# Fitting a nanobody to a deazaflavin-dependent oxidoreductase

How can a binder cover a greasy surface without stranding the polar groups around it? The site on this nitroreductase family deazaflavin-dependent oxidoreductase, from Fodinicola feengrottensis, mixes leucines, prolines and aromatic rings with charged side chains and loop backbone. Burying the first kind is generally favorable, while burying the second costs hydrogen bonds to water.

Target sequence: MTSARTTARSRVDPFKGAPLVLVHHVGAKSGKERIAPLAYDIDGDNVIIIASKGGTPENPAWFHNLVANPDTKIELGPDVIEVTAEPLTEGEERARLYQQMADKMPNFHEYQKNTDRLIPVVVLHRK

Starting nanobody: QVQLVESGGGLVQAGGSLRLSCAASGFIFGILAAWWYRQAPGKEREWVAAILVEESLTWYADSVKGRFTISRDNAKNTVYLQMNSLKPEDTAVYYCNVLLKLGPVTLRDYWGQGTQVTVSA

Co-folded model of the target and the binder:
Amino acid sequence: MTSARTTARSRVDPFKGAPLVLVHHVGAKSGKERIAPLAYDIDGDNVIIIASKGGTPENPAWFHNLVANPDTKIELGPDVIEVTAEPLTEGEERARLYQQMADKMPNFHEYQKNTDRLIPVVVLHRK
Amino acid sequence: QVQLVESGGGLVQAGGSLRLSCAASGFIFGILAAWWYRQAPGKEREWVAAILVEESLTWYADSVKGRFTISRDNAKNTVYLQMNSLKPEDTAVYYCNVLLKLGPVTLRDYWGQGTQVTVSA
């Protein structure tokens, strides 16, 4: 089966389209591997993803899975990258990165308004 | 075998509307994301719109923002591009690209064959 790597590359337009990363995560209860296709941002060498789930009241399953199993891999364009996930559930760094992404994708401003939870940011550190 | 069928193109006068469809069939678990692109004669292909289904995120090129709407019908495994207030400069072959879930860790993208949209003055 062809990996999703080619797919992510073909969707990423560095000047126009929505950036897409494929995040591998392992079910905290089931142990089964899953892939989440997510919008992302860059901060230095780190890949940034947001646990918004469209502003719904609960964090997405992939967030809980990354907290439980933070060492994983992502597919970014043609590259498969090993990462360690660092969840940011509060604080100034979370707020800075959330704002940075919301400035590029205004939907994230609306998501935060739609929920009482403080939406986590996850920093994916390259190994 | 997965099949992807585009439809909805044609000839329309300026100011008119068209709805393009991109329907996936076969053994699939759903659409995860989709993009529309277009290519006018003598020009490079350009991105038009995108949708990330689970995050409910949509994006548009500046040239179509406010006039075009990307959407989907999960039950029909179909993505749409509603094109309103069409202009002659929207004339192009339109292509859909969809990311399909074929299994828990099996994702694959497919391209449509293209559909012609012609907007007369």
């Amino acid at each position: 089966m062809t990996s999703a790597r080619t797919t992510a590359r073909s969707r990423v337009d560095p000047f126009k389209g929505a950036p897409l990363v494929l995040v591998h995560h392992v079910g905290a209860k089931s142990g089964k591997e899953r892939i989440a296709p997510l919008a992302y941002d860059i901060d230095g060498d780190n890949v940034i993803i947001i646990a918004s789930k469209g502003g719904t009241p609960e964090n997405p399953a992939w967030f809980h899975n990354l907290v439980a199993n933070p060492d994983t891999k992502i597919e970014l364009g043609p590259d498969v990258i090993e990462v360690t996930a660092e969840p940011l559930t509060e604080g100034e760094e979370r707020a800075r990165l959330y704002q940075q992404m919301a400035d590029k994708m205004p939907n994230f401003h609306e998501y935060q308004k739609n929920t009482d939870r403080l939406i986590p940011v996850v920093v994916l550190h390259r190994k | 075998q997965v099949q992807l069928v585009e439809s909805g193109g044609g000839l329309v006068q300026a100011g008119g509307s068209l709805r393009l469809s991109c329907a996936a069939s076969g053994f699939i678990f759903g659409i995860l994301a989709a993009w529309w692109y277009r290519q006018a004669p003598g020009k490079e292909r350009e991105w038009v719109a995108a949708i990330l289904v689970e995050e409910s995120l949509t994006w548009y090129a500046d040239s179509v923002k406010g006039r075009f709407t990307i959407s989907r019908d999960n039950a029909k495994n179909t993505v749409y591009l509603q094109m309103n207030s069409l202009k002659p400069e929207d004339t192009a072959v339109y292509y859909c690209n969809v990311l399909l879930k074929l299994g828990p860790v099996t994702l694959r993208d497919y391209w449509g064959q293209g559909t012609q949209v012609t907007v007369s003055a």

All structures and binding outcomes here come from computation, not experiment. Numbering runs sequentially along each chain, without an antibody scheme, and residues are the nanobody's unless labelled as the target's. Each design is built from and compared with the reference, the best sequence so far, beginning with the starting nanobody.

## 1. L57→P and R108→S

With L57→P in CDR2 and R108→S in CDR3, predicted affinity is lower. L57 lies against target N107, F108 and Y111, and proline no longer reaches the phenylalanine. The nanobody shifts, losing the backbone hydrogen bonds from E55 and S56 to target Y111, although T58 gains one to target N107. Position 108 makes little contact either way, so proline's short, rigid ring is the likelier cause.

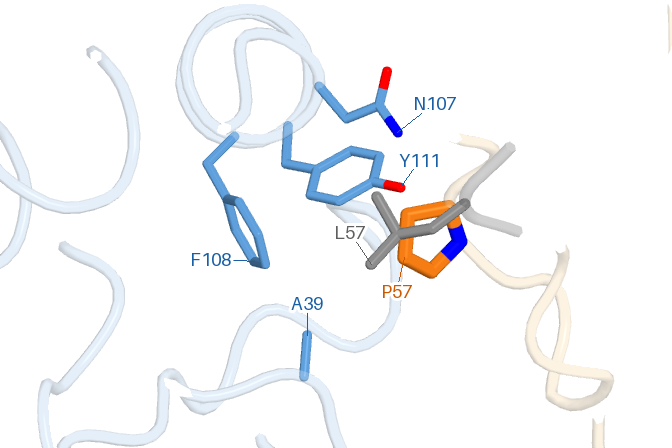
L57→P beside target N107, F108 and Y111, with the old side chain gray, the new one orange and target residues blue, as in all close-ups. Throughout, dashed lines are the polar contacts of just the one model drawn; some don't hold up in repeat predictions, and the text doesn't count them.

## 2. T106→R

The CDR3 swap T106→R leaves predicted affinity about the same. Neither side chain holds a steady contact, so the added charge has no evident partner.

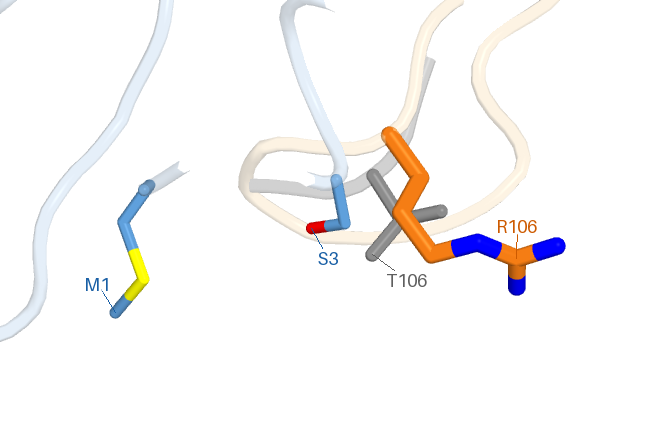
T106→R with target M1 and S3.

## 3. E55→L, L57→F and L102→E

Predicted affinity is lower for E55→L and L57→F in CDR2 combined with L102→E in CDR3. The larger F57 adds contact with target A39 and M105, but L55 leaves target L38. In the shifted complex, W59 loses target M105 and S56 loses its bond to target Y111. Position 102 stays unengaged. One residue's gains can evidently come with losses next door.

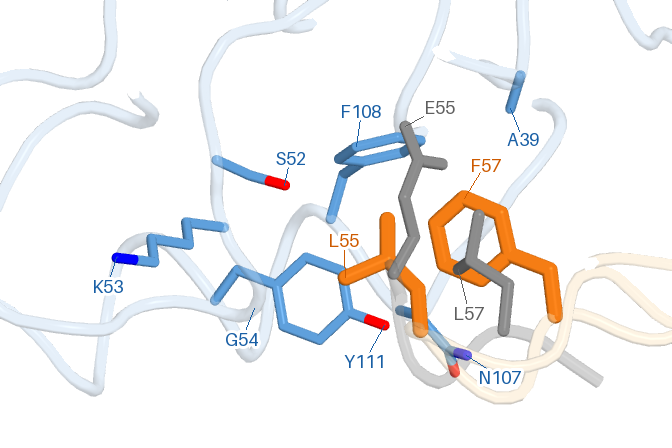
L57→F and E55→L among target A39, K53, F108 and Y111.

## 4. T58→N, N97→S and L99→F

Combining T58→N in CDR2 with N97→S and L99→F in CDR3 gives lower predicted affinity. N97 hydrogen-bonds to target R11, which the shorter serine does not reach. F99 now leans on target R11 and L22, position 58 still only grazes target N107, and framework W47 loses target K16. The missing hydrogen bond may matter, but it is not tested alone.

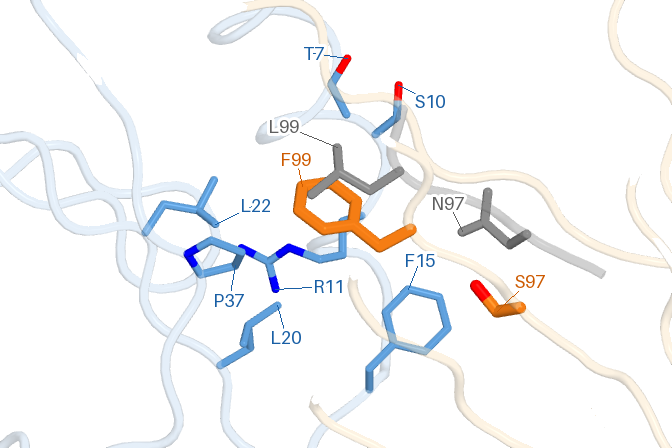
L99→F and N97→S near target R11, L20 and L22.

## 5. R108→K

After R108→K, predicted affinity is essentially unchanged. This CDR3 swap keeps the positive charge, and neither residue engages the target steadily.

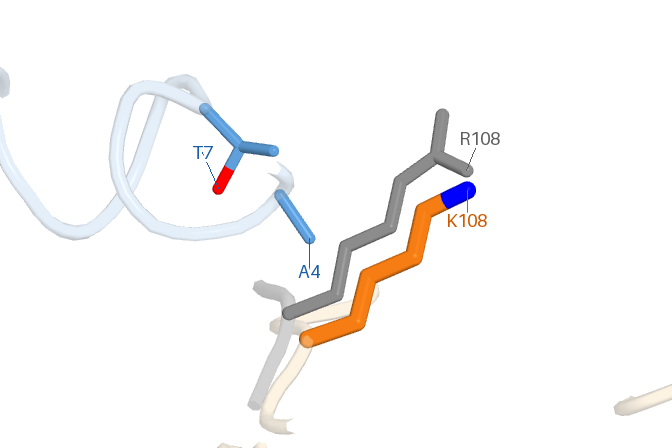
R108→K with target A4 and T7.

## 6. L52→V and L99→G

The pair L52→V and L99→G lowers predicted affinity. In CDR2, L52 spans a hydrophobic patch made of target L20, P37, L38 and A39. Valine, a carbon shorter, keeps only target L20, while glycine removes the light touch of L99 on target L20 and P37. Both swaps probably leave this patch less well covered.

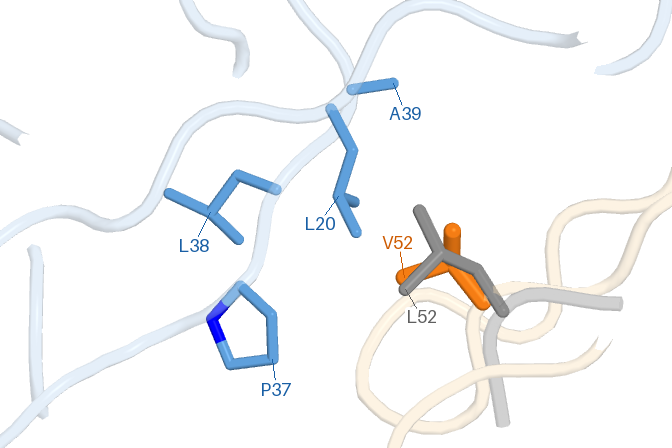
L52→V over target L20, P37, L38 and A39.

## 7. Y110→P

Y110→P, at the end of CDR3, makes little difference to predicted affinity. Neither residue has a lasting target contact. The nanobody moves and W47 loses target K16, suggesting that this contact is dispensable.

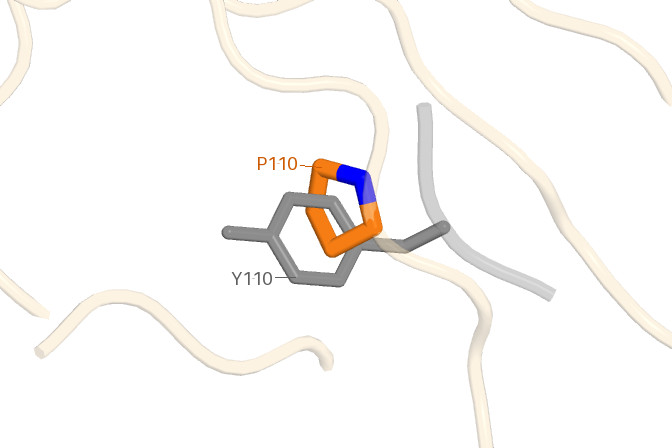
Y110→P, with no target residue close enough to draw.

## 8. L52→K, L57→F and N97→D

Together, L52→K, L57→F and N97→D give lower predicted affinity. D97 forms a salt bridge with target R11, and F57 keeps the leucine's partners. However, K52 touches only target L38 in the hydrophobic patch, and as the nanobody shifts, E55 and S56 lose their bonds to target Y111. Placing a charge on that patch plausibly costs more than the salt bridge returns.

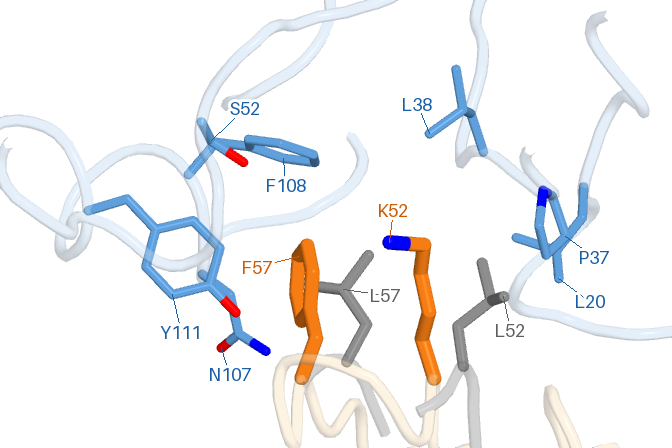
L57→F and L52→K with target L20, P37, L38, F108 and Y111.

## 9. L102→M

Predicted affinity holds level with L102→M. One hydrophobic side chain replaces another in CDR3, and neither settles against the target.

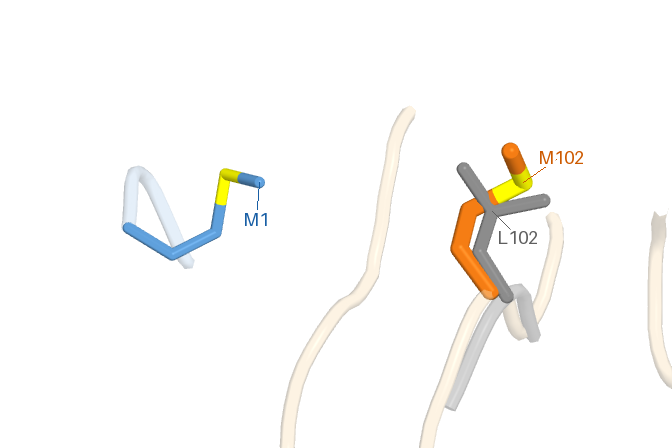
L102→M with target M1.

## 10. L32→I, E55→V and N97→W

For L32→I in CDR1 with E55→V and N97→W, predicted affinity is lower. I32 keeps target P37, V55 trades target L38 for K53, and W97 lies against target R11 without the asparagine's hydrogen bond. The complex rearranges, separating S56 from target Y111 and L107 from target L22. These losses are too scattered to assign to one swap.

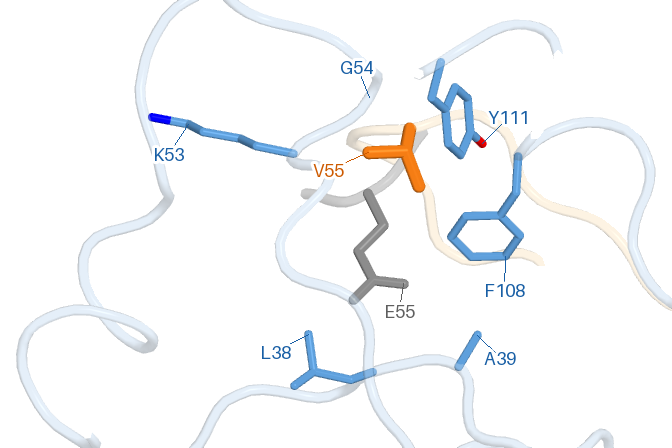
E55→V near target L38, K53 and Y111.

## 11. L52→R

With L52→R alone, predicted affinity is much lower. No reliable bound arrangement emerges, so the new contacts cannot be read. Arginine is long and charged, presumably a poor match for the patch that leucine covers. This fits the lost coverage with valine and lysine: position 52 seems to need both the right size and hydrophobicity.

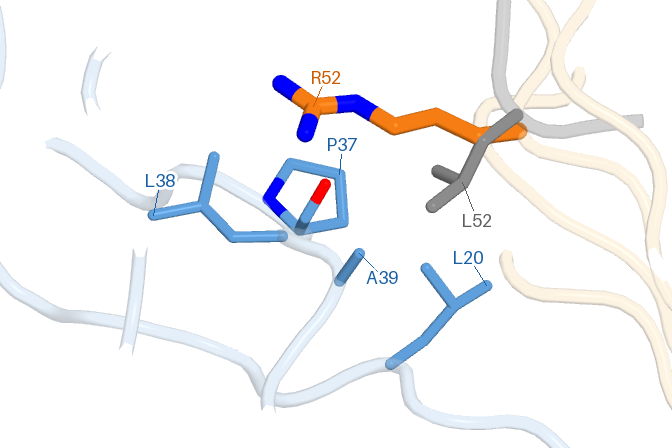
L52→R at target L20, P37, L38 and A39.

## 12. E55→Q and L107→H

With E55→Q and L107→H, predicted affinity is higher. Q55 keeps the glutamate's contacts and adds hydrogen bonds to the backbone of target A39 and I50. An amide can donate to backbone carbonyls, which a charged carboxylate cannot.

In CDR3, H107 retains contact with target L22 and I35 and adds a hydrogen bond to target E75, while P104 forms a backbone bond with target I35. Either swap could supply the gain, and both pass into the new reference.

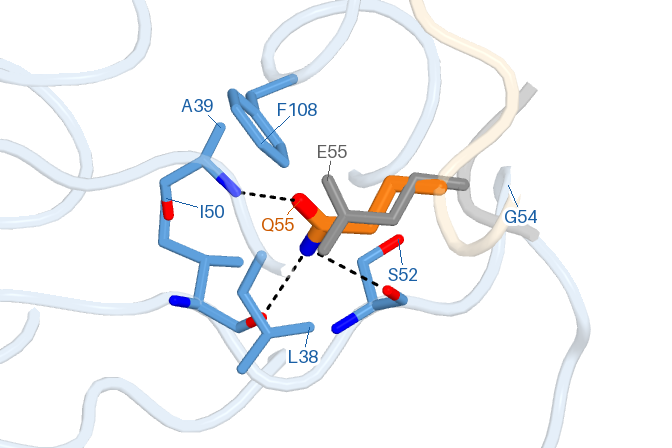
E55→Q beside target L38, A39, I50 and S52.

## 13. E54→Y

The CDR2 swap E54→Y raises predicted affinity. Glutamate touches only target P37, whereas tyrosine also reaches target L38, K53 and W62, hydrogen-bonding to the tryptophan. A broad ring with a polar tip appears well suited to this mixed surface. The gain belongs to this single swap, and Y54 joins the reference.

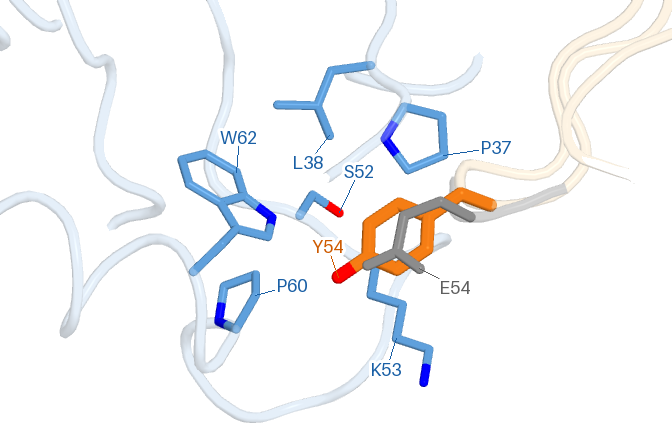
E54→Y among target P37, L38, K53 and W62.

## 14. S56→R

S56→R yields about the same predicted affinity. In the current reference, the backbone of S56 bonds to target N107. Arginine keeps that bond, adds a backbone bond to target Y111 and rests against target G54. The extra contacts bring no clear benefit, so the reference keeps serine.

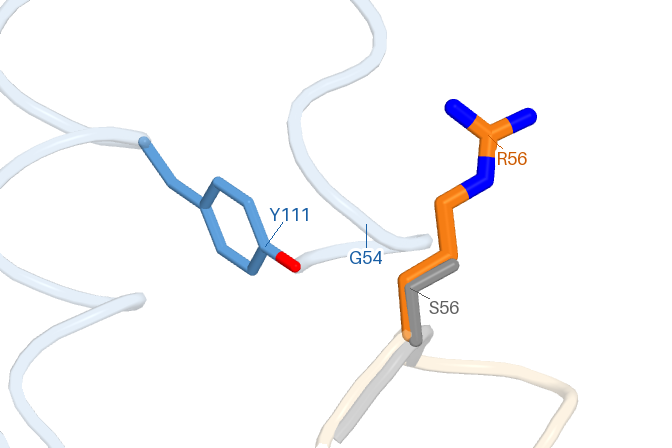
S56→R with target G54 and Y111.

## 15. A33→L and Q55→W

Predicted affinity is much lower with A33→L in CDR1 and Q55→W. Tryptophan contacts target L38, S52, F108 and Y111 but loses all the glutamine's hydrogen bonds. L33 presses against target L20, while W35 moves from that residue to target F15. As the nanobody shifts, L52 loses target L38 and A50 loses target A18. Crowding from either swap may compound the loss of polar bonds.

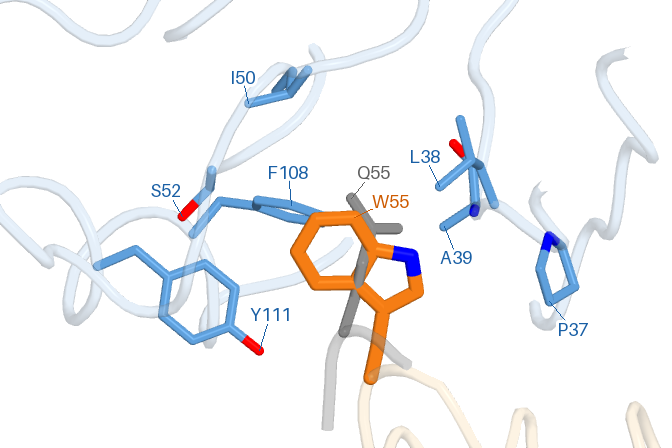
Q55→W among target L38, A39, I50, S52, F108 and Y111.

## 16. H107→P

H107→P brings lower predicted affinity. Proline still touches target L22 and I35, and Y110 picks up target A4, but the hydrogen bond to target E75 is gone. This supports a role for the histidine's polar ring, although proline may also distort the loop.

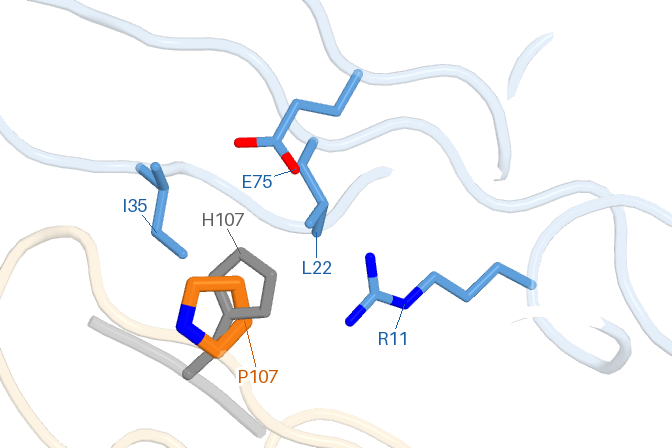
H107→P near target L22, I35 and E75.

## 17. A34→D, S56→R and L102→V

Combining A34→D in CDR1 with S56→R and L102→V gives higher predicted affinity. R56 hydrogen-bonds to the backbone of target G54, lies along target G54 and Y111, and bonds through its own backbone to target N107 and Y111. Elsewhere, Y54 gains a backbone bond to target G54, L99 meets target L22 and H107 sits closer against target E75, while P104 loses its bond to target I35.

Neither D34 nor V102 contacts the target steadily, and S56→R alone changes little, so the contacts do not settle what drives the gain. All three swaps are kept.

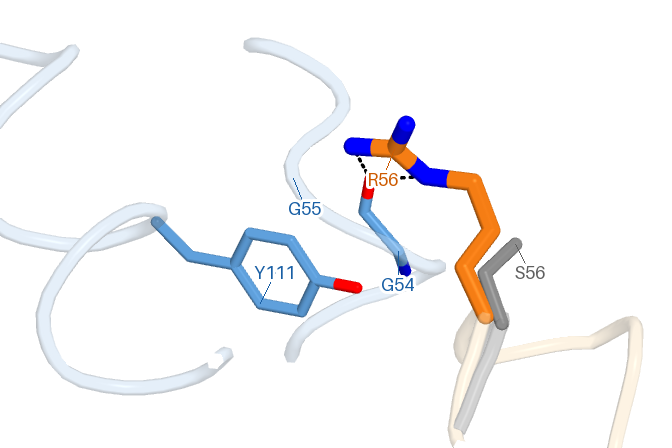
S56→R with target G54, G55 and Y111.

## What this target wants from a binder

Design 17 is the best overall, with much higher predicted affinity than the start and a confidently modelled interface. It carries A34→D, E54→Y, E55→Q, S56→R, L102→V and L107→H.

Final nanobody: QVQLVESGGGLVQAGGSLRLSCAASGFIFGILADWWYRQAPGKEREWVAAILVYQRLTWYADSVKGRFTISRDNAKNTVYLQMNSLKPEDTAVYYCNVLLKVGPVTHRDYWGQGTQVTVSA

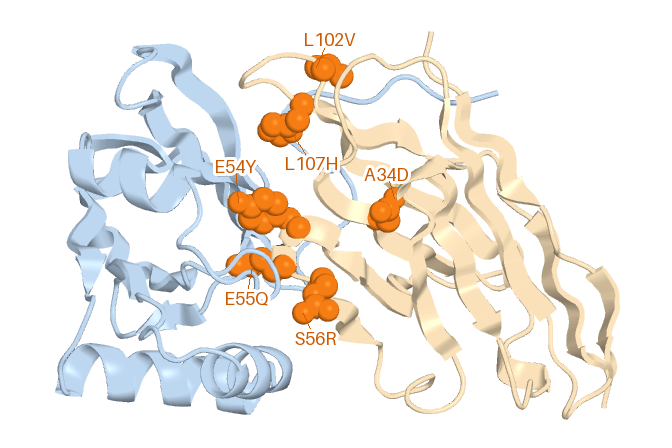
The final complex, with the target pale blue, the nanobody pale orange and side chains that differ from the start as orange spheres.

The predictions favor an interface centered on CDR2: leucine at 52 over target L20, P37, L38 and A39, tyrosine at 54 reaching target W62, and glutamine at 55 bonding to the backbone of target A39, I50 and S52. Arginine at 56 fits beside target G54, with a benefit seen only alongside D34 and V102. L57 and W59 cover the region around target M105, supported elsewhere by L32, W35 and W47, though none of these is tested alone. In CDR3, the models favor histidine at 107, which combines contact with target L22 and a hydrogen bond to target E75.

They argue most directly against arginine at 52 and proline at 107. Combined swaps also caution against a smaller or charged residue at 52, a hydrophobic one at 55, and replacing L57 or N97. Single swaps at 102, 106, 108 and 110 offer little. Overall, the predictions favor keeping the hydrophobic patch snugly covered while supplying hydrogen-bond partners around its edge.